The target is a YopX family protein from Streptococcus: MTIPKFRAWFKQGSKMVNVATIDFLEKEVKSHANVMYSFDEIELMQSTGLVDENGKEVFEGDIVKLFDKDLYVVEWSSQEASYKLIPVDKQWSDCYFSNYENITKIIEVIGNVWENQELVEED

The starting binder is a nanobody, numbered sequentially rather than by an antibody scheme: QVQLVESGGGLVQAGDSLRLACAASGITIGSYNMGWFRQAPGKEREYIARITRKKGSTYYADSVKGRYTISRDNAKNTAYLQMNSLKPEDTANYYCAAATLIFFYRFPGLAPYWGQGTQVTVSS

Co-folded model of the target and the binder:
């Protein structure tokens, strides 16, 4: 059984935290540093359950380099029940994880859309 | 205090046009990416269109491409959505949003500012 992993973006503090517990009754998360955040203070993100070519875990909202070239953002598509890569450069098309035999061998996580805004901003 | 206020919604017939407006106060919209979203009852909120803060480039969801046009008037601090050839499936509550991050159209939590919505109803 694979246990899902989460991280959370703390909005007021502009920082990413690794989630240790989620309390659905109290609508709170706790970090590994034993700090509590209400659901209203955070944006919660789930791991894809996959790792990149360097063994780094891949989360929703991660910025990845595909084939050591162009940048994409990882997004869950509930319509297709699949993860997809959204191009930073809109000249390229969306890609699905299922389009590739071994996605983990061709992507490298280099940041995420909360912490690394400079990677996804236009000039 | 930042406020986005949508207007221009209403009841129209299929094939009609409407122009929505999103009047902003407390921010200068030229410093933000502006976007339109819609939500029909029982469905998830759907991205419609966005206009980028620097170049003013426009992008559209496939469901509305060719029928909708997003624009802005920086002097009036207002963004617009021109909706042509309306269909019953366009019936929804329409929201505008402002964000500095371009990927707010995929991750709505990146947008700190939202309007309260304006209802568009298209009858056949």
């Amino acid at each position: 059984m694979t246990i899902p992993k989460f991280r959370a973006w703390f909005k007021q503090g502009s920082k990413m935290v690794n989630v240790a517990t989620i309390d659905f009754l109290e609508k709170e998360v706790k970090s590994h540093a034993n700090v509590m955040y209400s659901f209203d203070e955070i944006e919660l993100m789930q791991s894809t359950g996959l790792v990149d070519e360097n063994g780094k875990e891949v989360f929703e909202g991660d910025i990845v380099k595909l084939f050591d070239k162009d940048l994409y953002v990882v997004e869950w598509s509930s319509q297709e029940a699949s993860y997809k890569l959204i191009p930073v450069d809109k000249q390229w098309s969306d890609c699905y994880f299922s389009n590739y035999e071994n996605i983990t061998k061709i992507i490298e996580v280099i940041g995420n859309v909360w912490e690394n805004q400079e990677l996804v901003e236009e000039d | 205090q930042v406020q986005l206020v949508e207007s221009g919604g209403g009841l129209v017939q299929a094939g009609d046009s409407l122009r929505l407006a999103c009047a902003a106060s407390g921010i200068t919209i030229g410093s933000y990416n502006m976007g339109w979203f819609r939500q029909a009852p029982g469905k998830e909120r759907e991205y419609i269109a966005r206009i980028t803060r620097k170049k003013g480039s426009t992008y559209y969801a496939d469901s509305v491409k060719g029928r909708y046009t997003i624009s802005r008037d920086n002097a009036k601090n207002t963004a617009y959505l021109q909706m042509n050839s309306l269909k019953p499936e366009d019936t929804a509550n329409y929201y505008c949003a402002a964000a500095t991050l371009i990927f707010f159209y995929r991750f709505p939590g990146l947008a700190p500012y939202w309007g309260q919505g304006t209802q568009v109803t298209v009858s056949s």

All structures and binding effects here are computed predictions, not measurements.

## Round 1: Y105N

First up is Y105N in CDR3. Predicted call: it reduces binding. The binder's Tyr105 hydrogen-bonds to target Lys90, and the Asn variant cannot be placed reliably. A short amide probably lacks the tyrosine's reach. The starting design remains the reference.

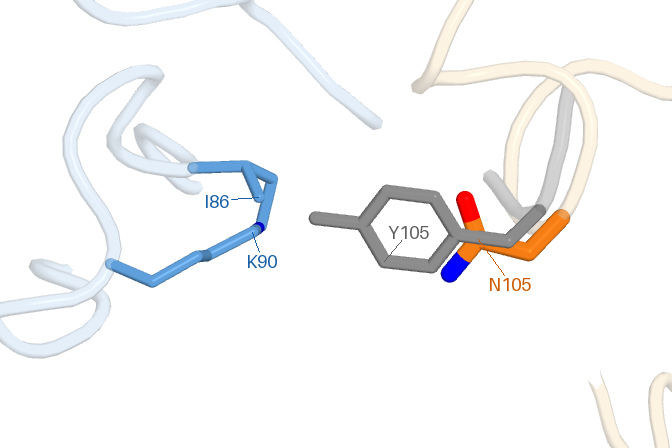
Y105N with target Ile86 and Lys90, showing the old side chain in gray, the new one in orange and target residues in blue. Only one of the repeated predictions is pictured each time, with dashes for its possible hydrogen bonds; the text goes by what most predictions agree on, which may be fewer bonds.

## Round 2: F103Y and Y105F

Predicted binding for the F103Y/Y105F variant seems weaker than for the reference. The binder's Phe103 rests against target Val73, Ile86, Val88, Val113 and Val120, while the variant's pose is uncertain. Adding a hydroxyl to that greasy patch could hurt, as could removing the one that bonds to target Lys90.

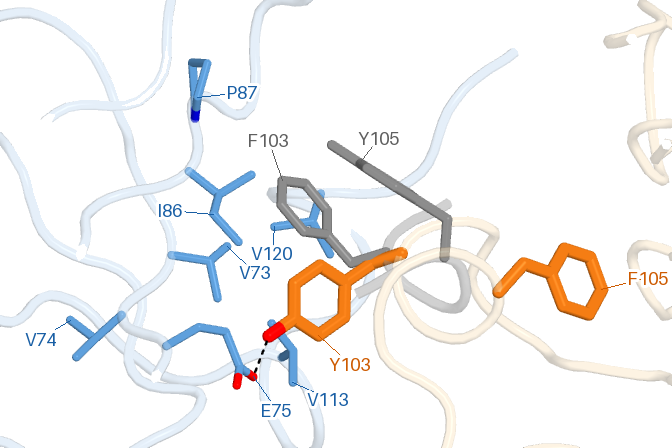
F103Y and Y105F with target residues including Val73, Ile86, Val113 and Val120.

## Round 3: K54R

In this model, K54R in CDR2 leaves binding about the same. Lys54 lies against target Asp123, whereas Arg finds no lasting partner, suggesting that this contact contributes little. The reference keeps Lys.

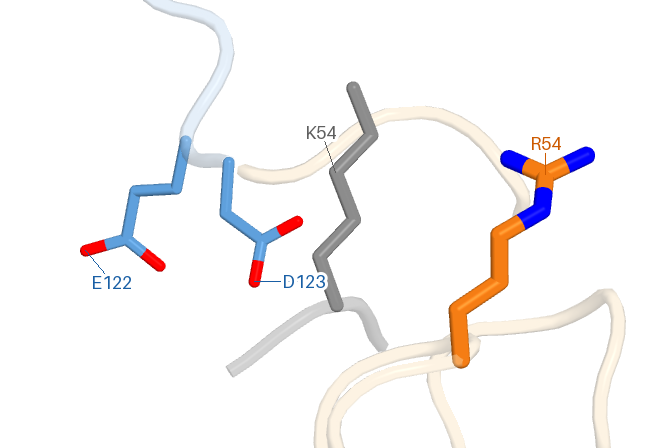
K54R beside target Glu122 and Asp123.

## Round 4: T52A and L110I

Next come T52A and L110I, predicted to reduce binding. CDR2's Thr52 sits against target Glu122, and CDR3's Leu110 against target Val113 and Trp114. Trimming one side chain or moving the other's branch point could spoil the fit, but the variant gives no dependable structure to check.

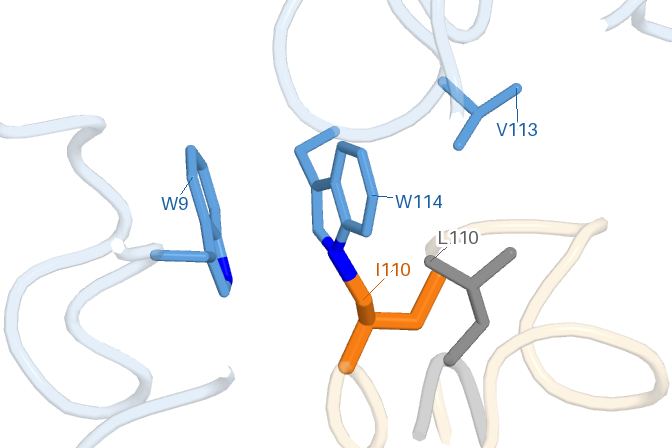
L110I near target Trp9, Val113 and Trp114.

## Round 5: F107Y

Computed binding strength for F107Y seems lower than for the reference. Phe107 in CDR3 fits against target Gly61, Val73, Glu75 and Trp114. The variant has no convincing pose, so I can only infer that the extra hydroxyl is hard to accommodate.

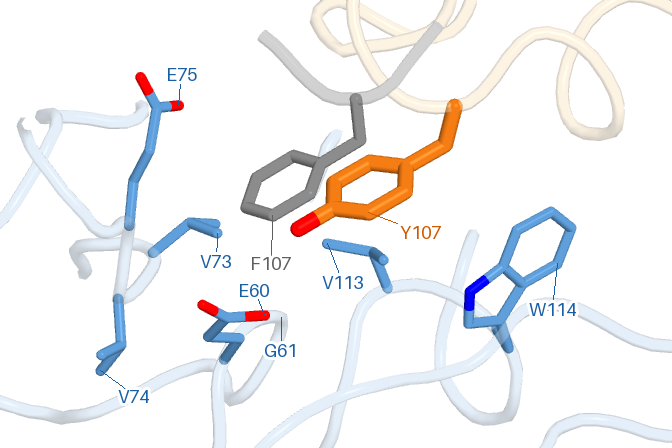
F107Y among target residues including Gly61, Val73, Glu75 and Trp114.

## Round 6: L101N and G109S

In this model, L101N with G109S appears to make binding far better, and the pair enters the reference. In CDR3, Leu101's contact with target Gln117 gives way to a hydrogen bond from Asn101 to the backbone of target Val113. Gly109 only grazes target Glu43, but Ser109 nestles against target Lys11 and Glu43, hydrogen-bonds to Glu43 and Trp114, and adds a backbone bond to Glu43.

Nearby, binder Thr100 gains packing and a hydrogen bond with target Glu121, and binder Ile102 pairs backbones with target Val120. Binder Arg106 loses its salt bridge to target Glu75 and its contact with Ile86, but escapes the like charge of target Lys84. The new hydrogen bonds plausibly anchor the loop, though neither substitution can be credited alone.

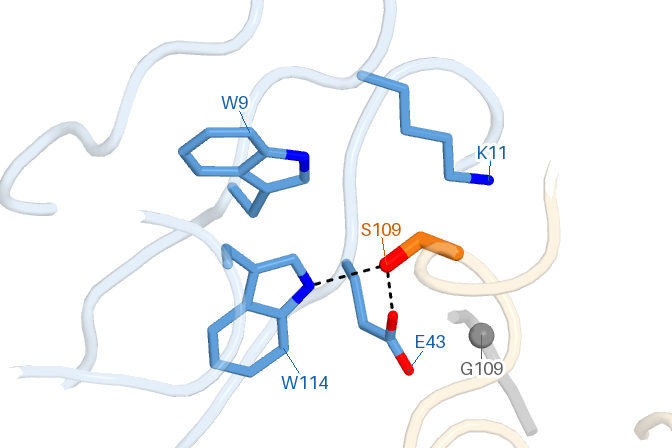
G109S with target Trp9, Lys11, Glu43 and Trp114.

## Round 7: F103Y and L110G

This round pairs F103Y with L110G. Predicted call: binding drops sharply. Gly removes the side chain covering target Val113 and Trp114, and Tyr again brings a hydroxyl to a hydrophobic position. Either could be responsible, and no trustworthy pose emerges.

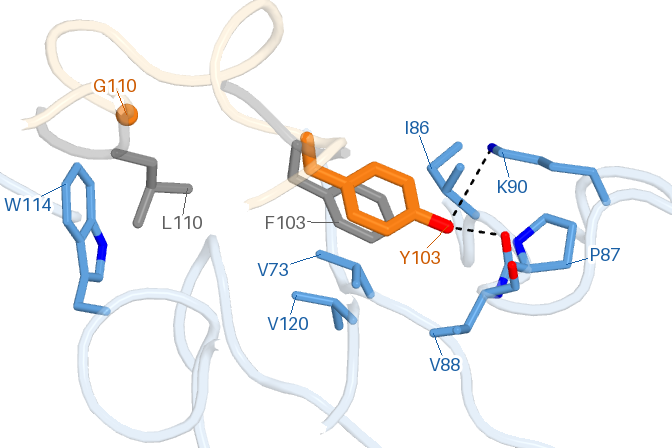
F103Y and L110G with target residues including Val73, Ile86, Trp114 and Val120.

## Round 8: I102G

Modelled binding for I102G seems weaker than for the reference. Binder Ile102 contacts target Val88 and Glu122 and shares a backbone hydrogen bond with Val120. Gly merely brushes Val120, and neighboring Phe103 loses target Val113. Glycine has the same backbone groups, so the side chain probably helps hold them in position.

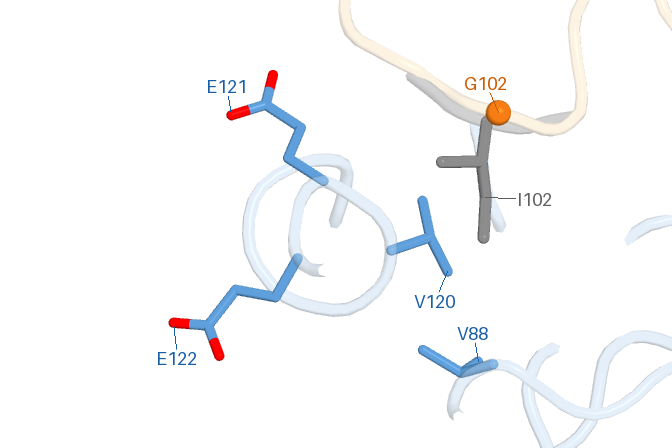
I102G with target Val88, Val120, Glu121 and Glu122.

## Round 9: N101F

In this model, N101F appears to leave the binder far worse at binding. Phe cannot replace Asn101's hydrogen bond to the backbone of target Val113. Its bulk may also crowd the site, although the variant's placement is unresolved.

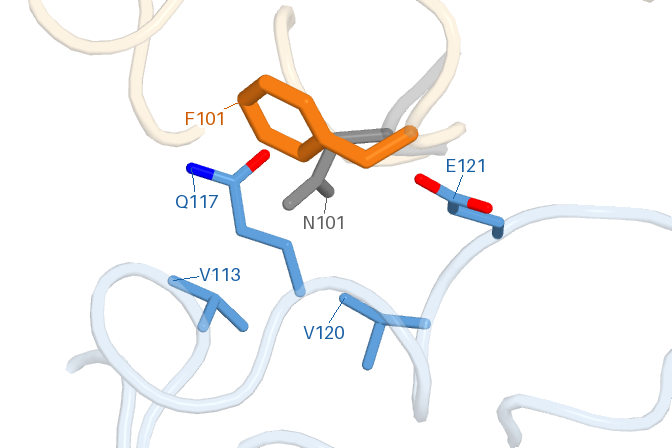
N101F laid onto the earlier design's pose, with target Val113, Gln117, Val120 and Glu121.

## Round 10: P108L

For P108L in CDR3, the prediction is enhanced binding, and it joins the reference. Pro and Leu both just skim target Glu43, so the contacts don't explain the gain. Removing proline's ring frees the backbone and supplies an amide NH, which might help.

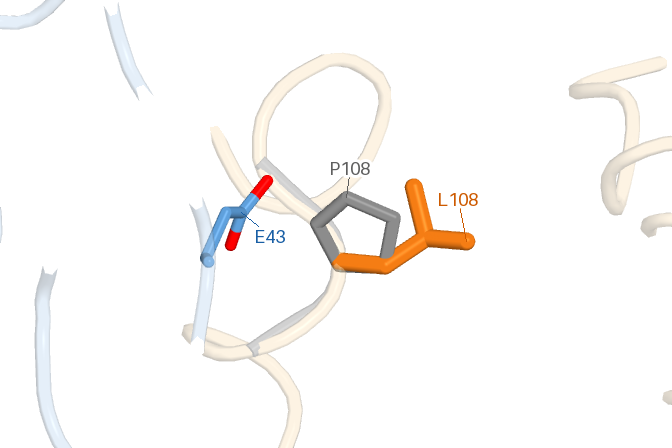
P108L beside target Glu43.

## Round 11: Y59W

Predicted binding strength for Y59W seems far below the reference. Tyr59 in CDR2 only grazes target Lys90, and Trp holds no stable contact. Binder Ile102 also loses target Val120, and binder Phe103 loses target Val113, so the larger ring may unsettle CDR3 indirectly.

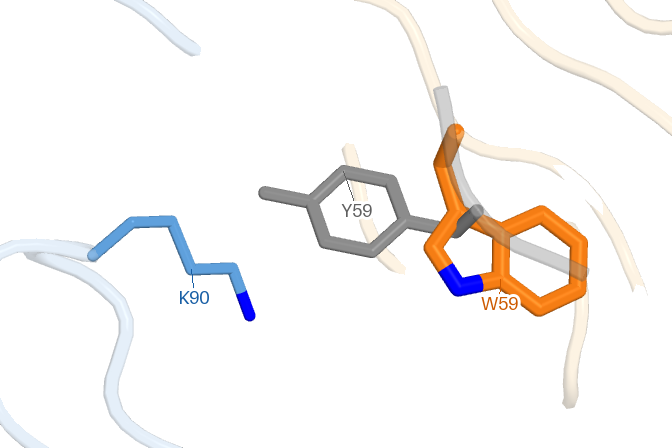
Y59W beside target Lys90.

## Round 12: L110G

In this model, L110G alone makes binding far worse. The packing against target Val113 and Trp114 disappears, and the binder adopts a different pose. That suggests Leu110 is a hydrophobic anchor that helps orient the nanobody.

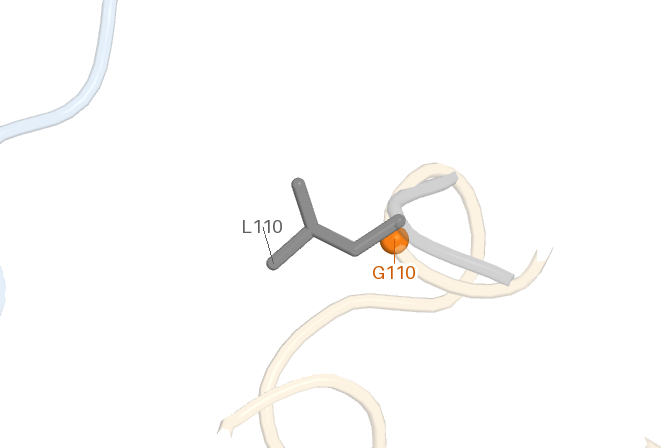
L110G with the old binder laid onto the new pose and no target residue close enough to draw.

## Round 13: N33S

Now for N33S in CDR1. Predicted call: it enhances binding, so the reference takes it on. Both residues make only glancing contact with target Glu122. However, binder Thr100 gains a backbone-to-backbone hydrogen bond with Glu122 while losing its packing on target Glu121. A shorter side chain at 33 may let those backbones meet.

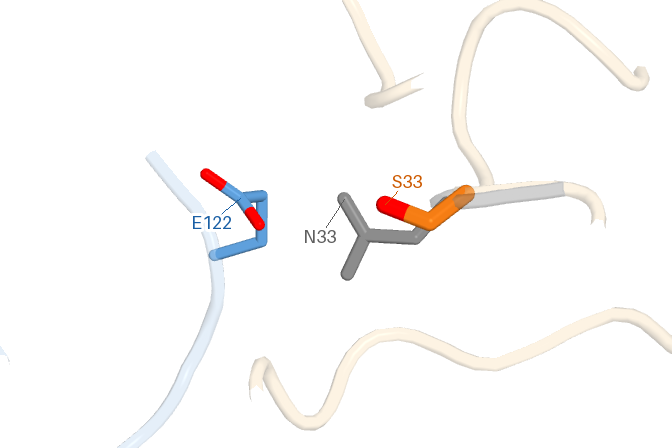
N33S beside target Glu122.

## Round 14: R53P, S57V and L110G

Computed binding for the R53P/S57V/L110G variant seems far weaker than for the reference. In CDR2, Arg53 lies against target Glu122 and hydrogen-bonds to its backbone, while Ser57 has no regular partner. Proline cannot donate that bond, and the variant docks unreliably. Since L110G is very damaging alone, this says little about the other two.

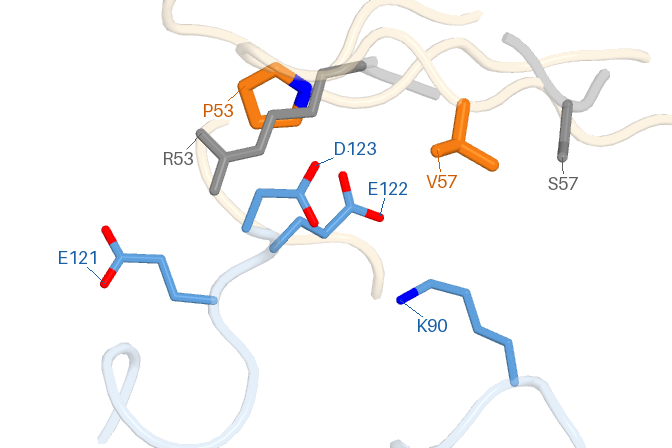
R53P and S57V with target Lys90, Glu121, Glu122 and Asp123.

## Round 15: S33T, S57R and I102M

In this model, S33T, S57R and I102M together appear to improve binding, and all three enter the reference. Met102 keeps Ile's contacts with target Val88, Val120, Glu121 and Glu122, including the backbone bond to Val120, and also reaches Lys90. Binder Thr33 still only brushes target Glu122, and Arg57 finds no consistent partner. Methionine's longer, flexible chain is a plausible contributor, but it isn't tested alone.

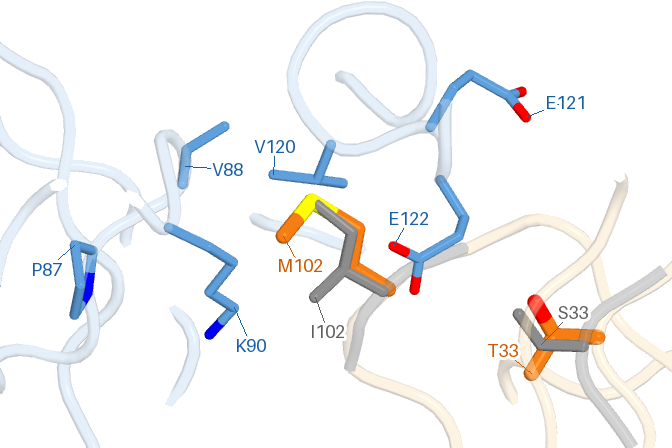
I102M and S33T with target residues including Val88, Lys90, Val120 and Glu122.

## Round 16: Y105H

With Y105H, the predicted call is reduced binding, so Tyr stays. Binder Tyr105 now hydrogen-bonds to target Glu75, whereas His makes no persistent contact, perhaps because it is shorter. Binder Arg53 and Arg106 gain salt bridges to target Glu121 and Glu75, respectively. These apparently don't offset the losses, which include binder Met102's contact with target Glu121, Phe107's with target Glu60, and Leu108's backbone bond to target Glu43.

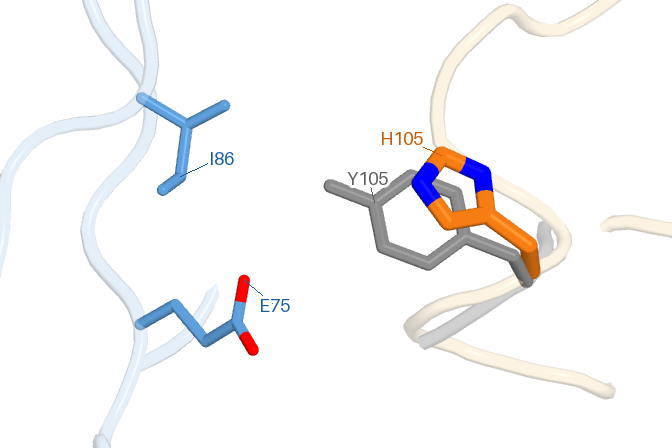
Y105H with target Glu75 and Ile86.

## The best design and what the target wants

The round 15 design is best overall and is predicted to bind far better than the start, with a confidently modelled interface. It carries N33T, S57R, L101N, I102M, P108L and G109S: QVQLVESGGGLVQAGDSLRLACAASGITIGSYTMGWFRQAPGKEREYIARITRKKGRTYYADSVKGRYTISRDNAKNTAYLQMNSLKPEDTANYYCAAATNMFFYRFLSLAPYWGQGTQVTVSS

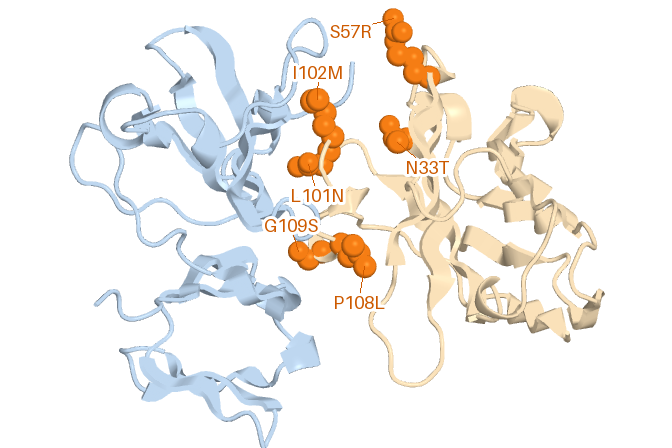
The final complex, with the target pale blue, the binder pale orange and side chains that differ from the start as orange spheres.

The predictions favor an interface carried by CDR3, with hydrophobic anchors. Binder Phe103 covers target Val73, Ile86, Val113 and Val120, while binder Phe107 and Leu110 meet target Val113 and Trp114. Position 102 suits a substantial nonpolar side chain, Met or Ile, beside target Val88 and Val120.

Around these, they favor well-placed hydrogen bonds from binder to target: Thr100 to Glu121 and Glu122, Asn101 to the Val113 backbone, Tyr105 to Glu75, and Ser109 to Glu43 and Trp114. Binder Arg106 forms a salt bridge with target Glu60, and CDR2's Thr52 and Arg53 hold target Glu122. In the binder, Leu is preferred to Pro at 108, and a small hydroxyl residue suits 33.

The predictions argue against Gly at binder positions 102 or 110, Phe at 101, Trp at 59, Tyr at 107 and shorter polar residues at 105. Tyr at 103 is also suspect, though it only appears alongside other substitutions.